# Substitutions in a minibinder against a DNA-binding response regulator

The target was a DNA-binding response regulator from Gammaproteobacteria.

Target sequence: MADILIVDAADQIKSEFSAERASVQYAENEMQALNKSAGSSSAIILLHYEARKNQTPEYIKQLNSVPQSKVVVIAQALSDKDILACLMAGAQGYIKIKDLGRYSERLLSAISKGEAWISRRMTAELLNILRSA

Starting binder sequence: SDEDIDVEEFKEILKEFKEAVKKILKRNGLPEDDELAQKILKYIDKAIDNVDEEGKYNFPIVVILRLVFKIIKEKKKEDEG

Computed backbone of the complex, before any changes:
Amino acid sequence: MADILIVDAADQIKSEFSAERASVQYAENEMQALNKSAGSSSAIILLHYEARKNQTPEYIKQLNSVPQSKVVVIAQALSDKDILACLMAGAQGYIKIKDLGRYSERLLSAISKGEAWISRRMTAELLNILRSA
Amino acid sequence: SDEDIDVEEFKEILKEFKEAVKKILKRNGLPEDDELAQKILKYIDKAIDNVDEEGKYNFPIVVILRLVFKIIKEKKKEDEG
């Protein structure tokens, strides 16, 4: 049973994710999320991008202060620029809300194993940025 | 579209990434024969081997980078203190 923390002040993720298959908690802000994450040995944090929009990368950095946490960004759609900003801040992946119902099990399995949930194309973009730095 | 890079091309890019990590570790006092450097490089090798056509989301680039930078910071902290 995976420990899931949904950070979504607009309550838009719940309907797309089956709560009965996982232990699910909710948070509306970063302090509440940090407190709940610190009490768990391993948590996958489903972070709704629209809650903080362009401030999301800073929020990810705060959540990453908990070493066991694994942050996945969820949104209707994001530009490649916004996805990259989240990944550089330490998110382990990005998934569209529309895909969450189909891929929940595979997402949880991959993230739990330490794998990233990003496309090969986006991974290549990350590597290009790092090589030119 | 989003997944148009084939697995063989992607694996070559990942091997170049591994060589970049090796150079970064060496510059920061962790040469290739160092025990920690070997663990990281072996982890990267296993991750590259796990890339396949169906596992388009299965290379842990973000986790690897986070681990590399964490180890470099701990090494620098030890050398300073």

All structures and effects on binding described here were computed, not measured.

## Helix 3, the loops and helix 1

The first step, L65Y in binder helix 3, left predicted affinity about the same. The binder had no reliable placement on the target with either leucine or tyrosine, so no contacts could be compared. The starting sequence remained the working design.

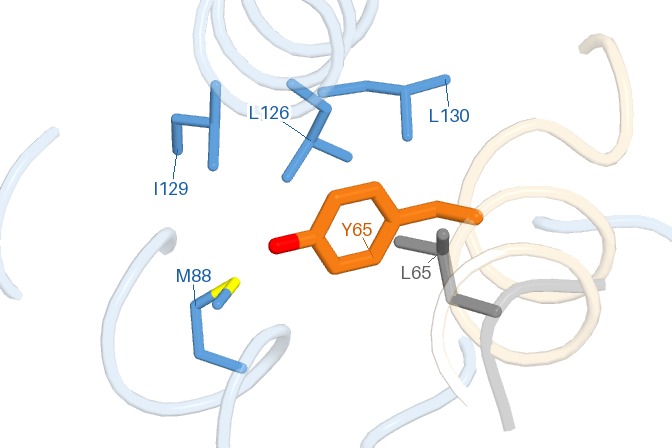
L65Y, with the old side chain in gray, the new one in orange, and target Met88, Leu126, Ile129 and Leu130 in blue. These views use one predicted model apiece and draw its polar contacts as dashes; only those that persist from model to model count as bonds in the text.

F59M, in the loop before helix 3, was predicted to be helpful and entered the working design. The binder now took a defined position, although Met59 only grazed target Ala116. Removing a rigid aromatic ring may have let the loop settle, since so light a contact hardly explained the gain.

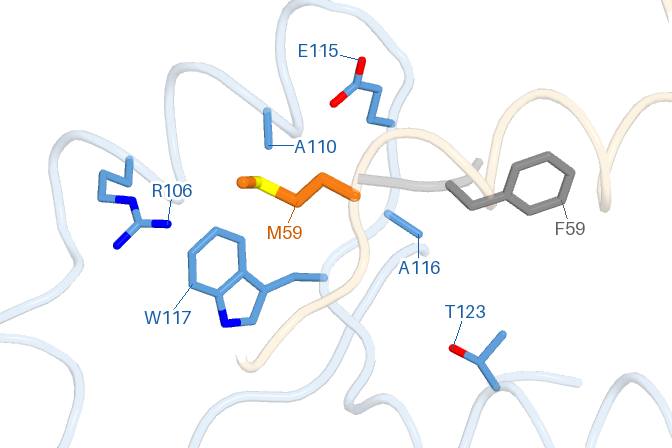
F59M near target Arg106, Ala110, Glu115, Ala116 and Trp117.

I13W, in helix 1, was predicted to be harmless but brought no advantage, and it was not kept. Binder Ile13 had rested against target Ala124, and the larger tryptophan also reached Leu127 and Asn128. Elsewhere, binder Asp4 gained a salt bridge to target Arg120 while binder Glu16 lost one to Arg131, so gains and losses may have cancelled.

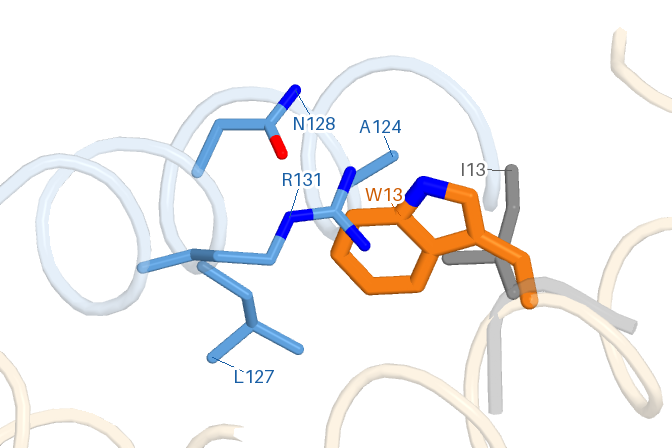
I13W beside target Ala124, Leu127, Asn128 and Arg131.

The loop substitutions I5V+Y57F came out behind in the prediction and were dropped. Binder Ile5 had lain against target Arg120 and Arg121, with a backbone hydrogen bond to Arg120, and binder Tyr57 had covered target Trp117, Ile118 and Ser119. The variant could no longer be placed reliably. Either the shorter side chain at 5 or the missing hydroxyl at 57 could have been responsible.

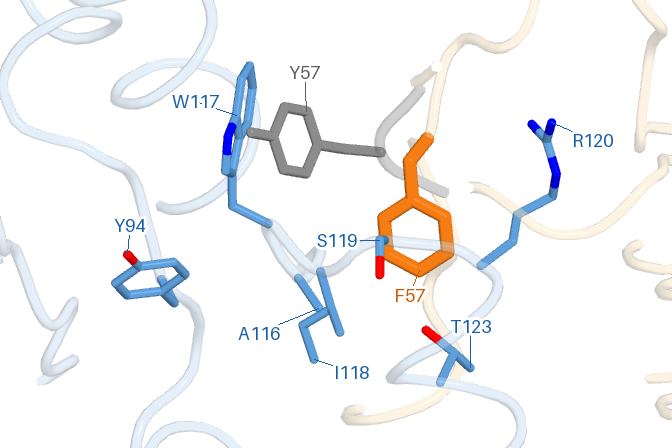
Y57F near target Trp117, Ile118, Ser119 and Arg120.

With V62L+L65A in helix 3, predicted affinity was essentially unchanged, and the working design stood. Binder Val62 had packed against target Ala116 and Ile118, whereas Leu62 only brushed these and Leu126. Alanine at 65 reduced the packing against target Leu127 to faint contact with Leu127 and Leu130. New contacts from binder Asp4 to target Ser119 and from binder Met59 to target Gln92 may have compensated.

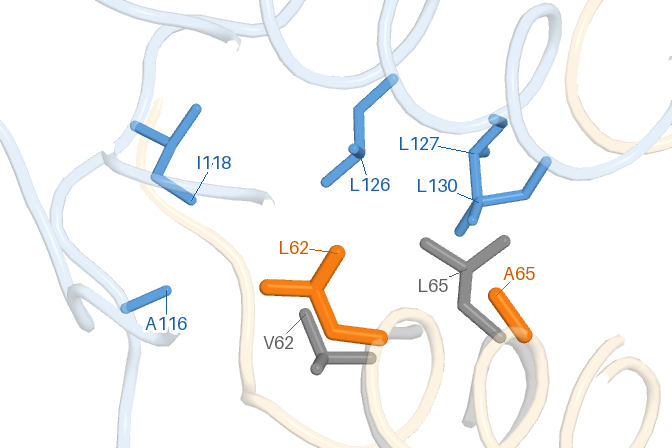
V62L+L65A near target Ala116, Ile118, Leu127 and Leu130, with the old binder overlaid on the new pose.

Y57E+M59N+V68S was expected to give a weaker binder and was rejected. In the working design, Tyr57 lay across target Trp117, Ile118 and Ser119, Met59 just reached target Ala116, and Val68 in helix 3 leaned on target Leu130. With all three replaced, the binder lost its defined position. Exchanging nonpolar surface for charged or polar groups probably weakened the packing, but the loss could not be assigned to any one substitution.

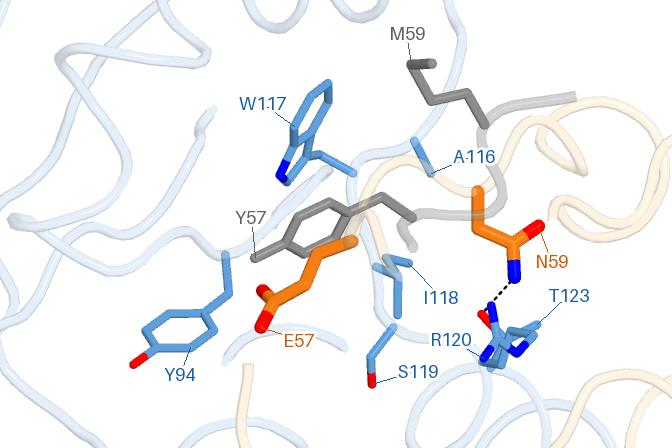
Y57E+M59N near target Ala116, Trp117, Ile118 and Ser119.

L14M+D52S+L65I came out level in the prediction and was set aside. In helix 1, Met14 skimmed target Leu127 as leucine had. Binder loop residue Ser52 formed a backbone hydrogen bond to target Arg120, which aspartate had scarcely reached, and binder Ile65 met target Leu126 as well as Leu127. Binder Glu53 also paired with Arg120, and binder Arg66 bonded to the backbone of target Leu87. Why these additions brought no benefit was unclear.

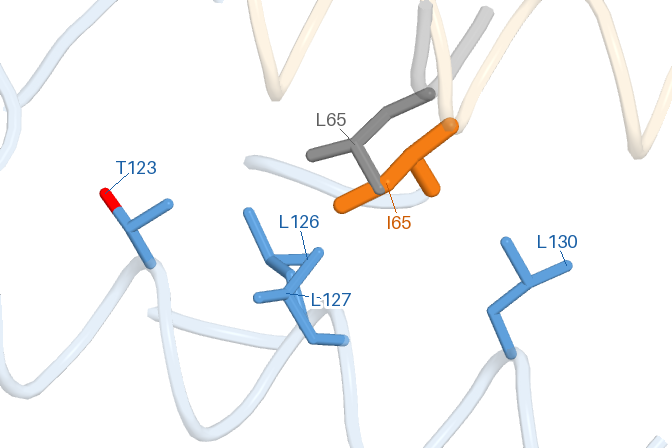
L65I near target Thr123, Leu126, Leu127 and Leu130, with the old binder superimposed on the new pose.

## The target surface from Arg120 to Leu130

Predicted affinity increased with V62L+L65F, and both substitutions joined the working design. Binder Leu62 kept the contacts of valine with target Ala116 and Ile118 and added Gln92. Where binder Leu65 had rested on target Leu127, phenylalanine sat among target Met88, Leu126, Ile129 and Leu130, a nonpolar patch well suited to a broad ring. Because V62L had brought no gain alongside alanine at 65, the phenylalanine appeared to make the difference. Binder Glu54 also gained a salt bridge to target Arg106, while binder Glu16 lost its bridge to target Arg131.

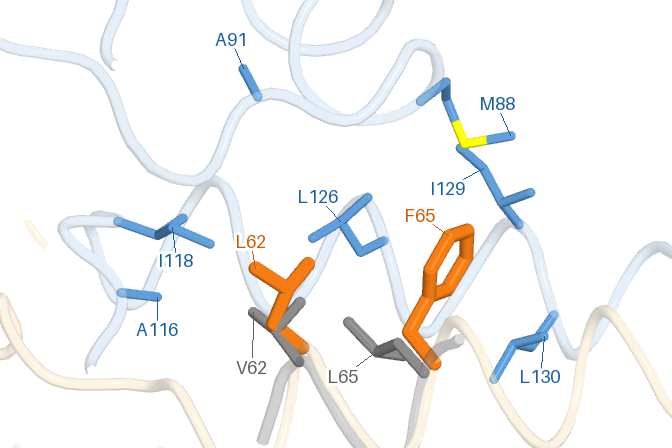
V62L+L65F among target Met88, Ala116, Ile118, Leu126, Ile129 and Leu130, with the old binder overlaid on the new pose.

The next step, D6E in the binder's N-terminal loop, was predicted to be neutral and was not retained. Aspartate and glutamate each made only glancing contact with target Arg120, so a longer side chain of the same charge probably had little to act on. Elsewhere, binder Tyr57 came against target Ser119, and binder Glu53 lost a backbone hydrogen bond to Arg120.

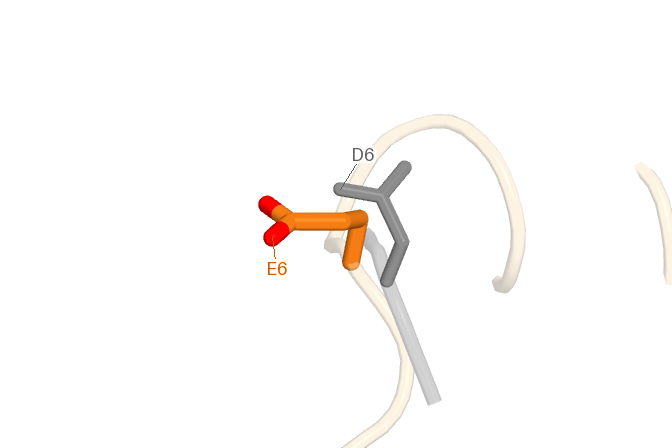
D6E, with no target residue near enough to be drawn.

F17Y+R66Y, spanning helices 1 and 3, was predicted to be harmful and was discarded. Binder Tyr17 covered target Leu127 and Leu130 just as phenylalanine had. Binder Arg66, however, had donated hydrogen bonds to the backbone of target Gly90 and Ala91, and tyrosine found no lasting contact in its place. The neighbouring Phe65 also came away from target Met88, Leu126 and Ile129. These losses pointed toward position 66, although a cost of placing a hydroxyl beside two leucines at 17 could not be excluded.

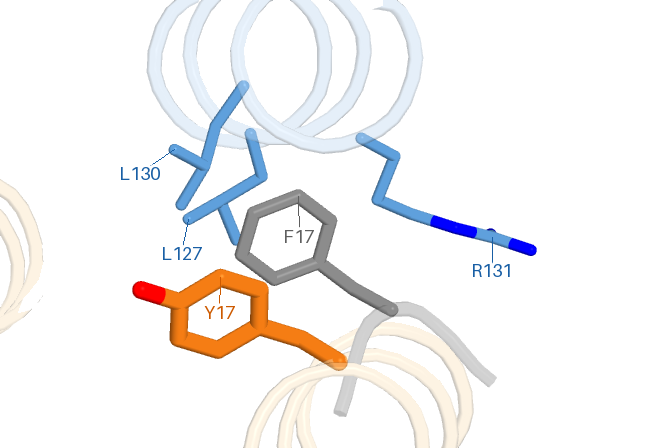
F17Y beside target Leu127, Leu130 and Arg131.

V68L, in helix 3, made no appreciable difference to predicted affinity, so valine stayed. Both side chains rested on target Leu130 alone. The extra carbon reached no new partner, which suggested that valine already supplied the nonpolar surface this spot could use.

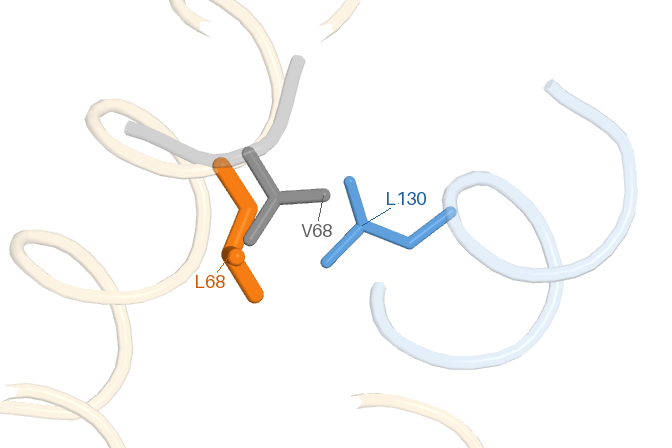
V68L beside target Leu130.

F10Y, in helix 1, came out ahead in the prediction and was carried forward. The ring remained against target Arg120 and Thr123, and tyrosine added a hydrogen bond to Thr123. A hydroxyl plausibly suited this site because it found a polar partner without giving up the aromatic packing. Further along the helix, binder Glu16 met target Leu127 and regained its salt bridge to Arg131, and binder Ala20 reached target Leu130. Binder Asp4 meanwhile lost its contacts with target Ser119 and Arg120.

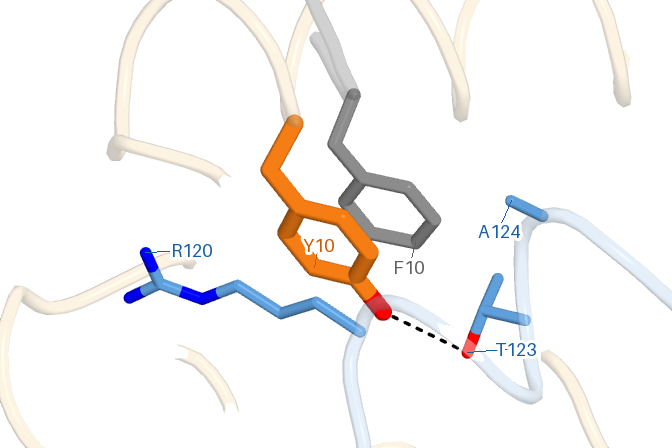
F10Y near target Arg120, Thr123 and Ala124.

## The target backbone from Leu87 to Ala91

With R66A, predicted affinity decreased sharply, and the working design kept its arginine. Binder Arg66 had hydrogen-bonded to the backbone of target Leu87 and Ala91 while lying against Met88 and Gly90. Alanine, short and without a side-chain donor, held no stable contact with the target. Helix 1 was affected too: binder Tyr10 lost its bond to target Thr123, and binder Glu16 and Ala20 parted from target Leu127 and Leu130, respectively. Renewed contacts from binder Asp4 did not make up for this. Together with the earlier tyrosine variant, this step suggested that arginine anchored helix 3 by reaching the target's backbone carbonyls.

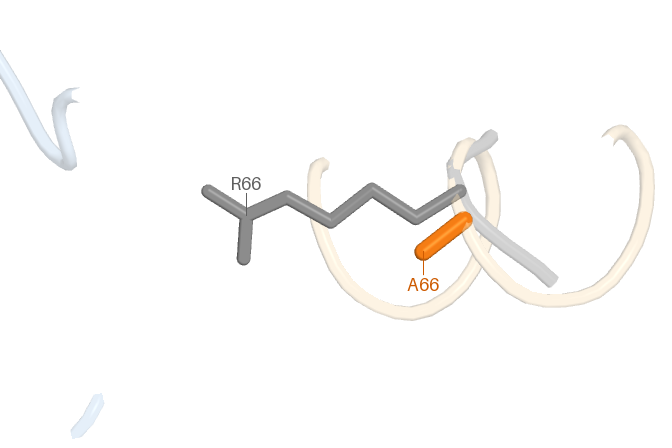
R66A, with the old binder overlaid on the new pose and no target residue close enough to be drawn.

## The loop before helix 3 and the nonpolar helix faces

Y57H+N58G+P60R was expected to give a stronger binder and became the working design. Binder Tyr57 had lain against target Ala110, Glu115 and Trp117, whereas histidine made no persistent contact. Binder Asn58 had bonded to the backbone of target Ile118, whereas glycine only brushed Ala116 and Ile118. Neither proline nor arginine at 60 engaged the target steadily, so the local contacts did not explain the gain. The whole binder shifted, bringing its Asp4 back to target Ser119 and Arg120 at the expense of contacts from its Glu16, Ala20 and Asp52. Adding a glycine and removing a proline may have freed the loop to take a more favorable shape, but none of the three substitutions was tested alone.

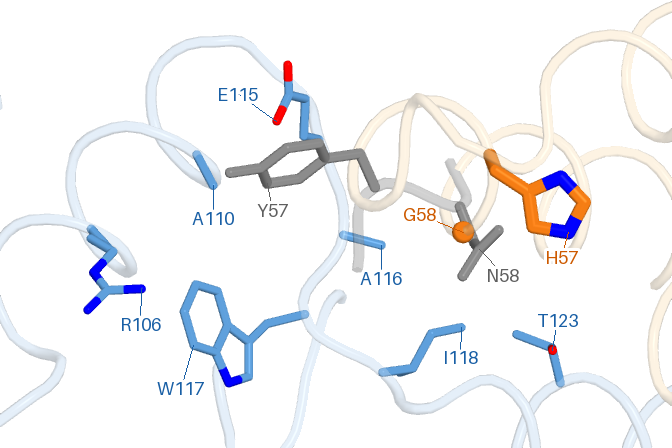
Y57H+N58G near target Ala110, Glu115, Ala116, Trp117 and Ile118.

F17I, in helix 1, fell behind in the prediction and was not kept. Isoleucine touched the same target residues as phenylalanine, Leu127 and Leu130, so the cause was not evident from its partners. The smaller, branched side chain may have covered them less fully or suited the helix less well. Contacts also changed at a distance: binder Asp4 let go of target Ser119 and Arg120, while binder Glu16, Arg27 and Glu54 gained interactions with target Leu127, Ala133 and Arg106, respectively.

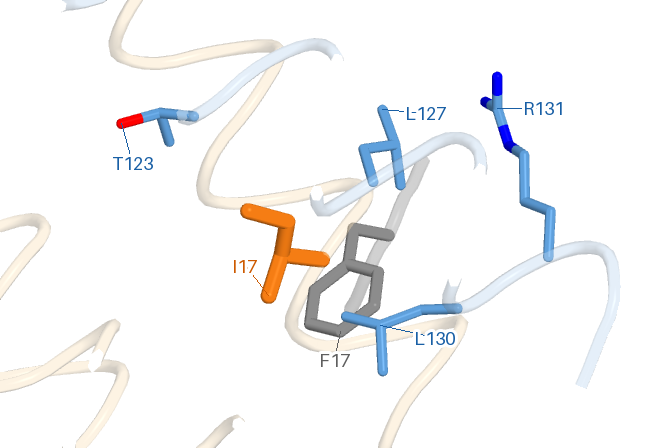
F17I beside target Thr123, Leu127, Leu130 and Arg131.

M59N was predicted to be helpful and was added to the working design. Binder Met59 had by now settled against target Gln92, Glu115 and Ala116. Asparagine exchanged that packing for a hydrogen bond between its own backbone and that of Ala116, which suggested an effect on loop shape. In the same loop, Asp52 and Glu53 gained backbone hydrogen bonds to target Arg120, and Glu54 formed a salt bridge with target Arg102. Binder Gly55 gave up its backbone bond to Ala116, and binder Tyr10 its bond to target Thr123. M59N had earlier been part of an unfavorable triple substitution, so that result probably reflected the two accompanying changes or the different surrounding sequence.

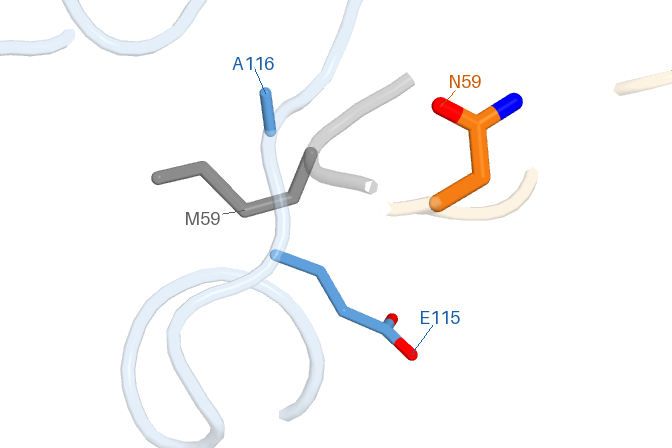
M59N near target Glu115 and Ala116, with the old binder superimposed on the new pose.

F65L, which restored the starting residue in helix 3, was expected to give a much weaker binder and was rejected. Leucine touched target Leu127 and Leu130 but no longer reached Met88, Leu126 or Ile129. Binder Glu3 also lost a salt bridge to target Lys96, and binder Ile24 and Lys56 separated from target Leu130 and Tyr103, respectively. This single reversal supported the inference that the phenyl ring filled a nonpolar patch that leucine could not span.

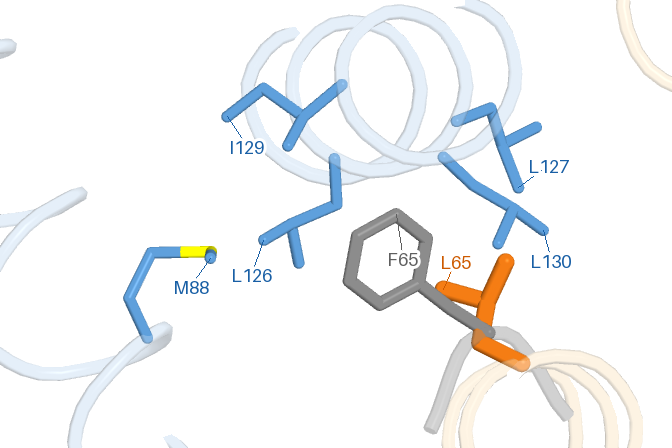
F65L among target Met88, Leu126, Leu127, Ile129 and Leu130.

## The whole interface

The best design carried F10Y+Y57H+N58G+F59N+P60R+V62L+L65F. It came out far ahead of the starting sequence in the prediction, and its interface was modelled with confidence.

Final binder sequence: SDEDIDVEEYKEILKEFKEAVKKILKRNGLPEDDELAQKILKYIDKAIDNVDEEGKHGNRILVIFRLVFKIIKEKKKEDEG

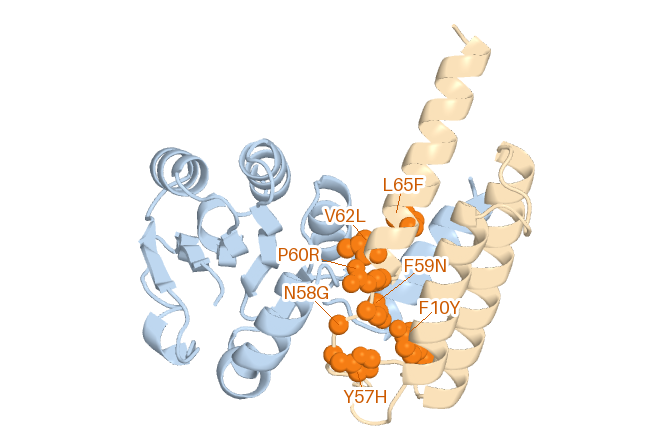
The final complex, with the target in pale blue, the binder in pale orange, and side chains that differ from the start as orange spheres.

The predictions most clearly favored two neighbours in binder helix 3: phenylalanine at 65, to cover target Met88, Leu126, Ile129 and Leu130, and arginine at 66, to hydrogen-bond to the backbone of target Leu87, Gly90 and Ala91. Nonpolar binder residues surrounded this pair, with Leu62 against target Ala116 and Ile118, valine or leucine at 68 against target Leu130, and the untested Phe69 against target Ile129 and Leu130. In helix 1, they favored aromatic rings: tyrosine at 10 beside target Arg120 and Thr123, and phenylalanine at 17 over target Leu127 and Leu130.

The loops supplied much of the polar contact. The predictions preferred asparagine to methionine, and methionine to phenylalanine, at 59, and they favored His57, Gly58 and Arg60 as a set. Binder Asp4, Ile5, Asp52 and Glu53 gathered around target Arg120. Salt bridges linked binder Glu3 to target Lys96, binder Glu54 to target Arg102 and Arg106, and binder Lys56 to target Asp99, although none was tested directly.

The changes to avoid, according to the predictions, were above all removal of the ring at 65 or the arginine at 66, followed by isoleucine at 17 and the combinations I5V+Y57F and Y57E+M59N+V68S. Larger side chains at 6, 13 and 68 offered no predicted benefit.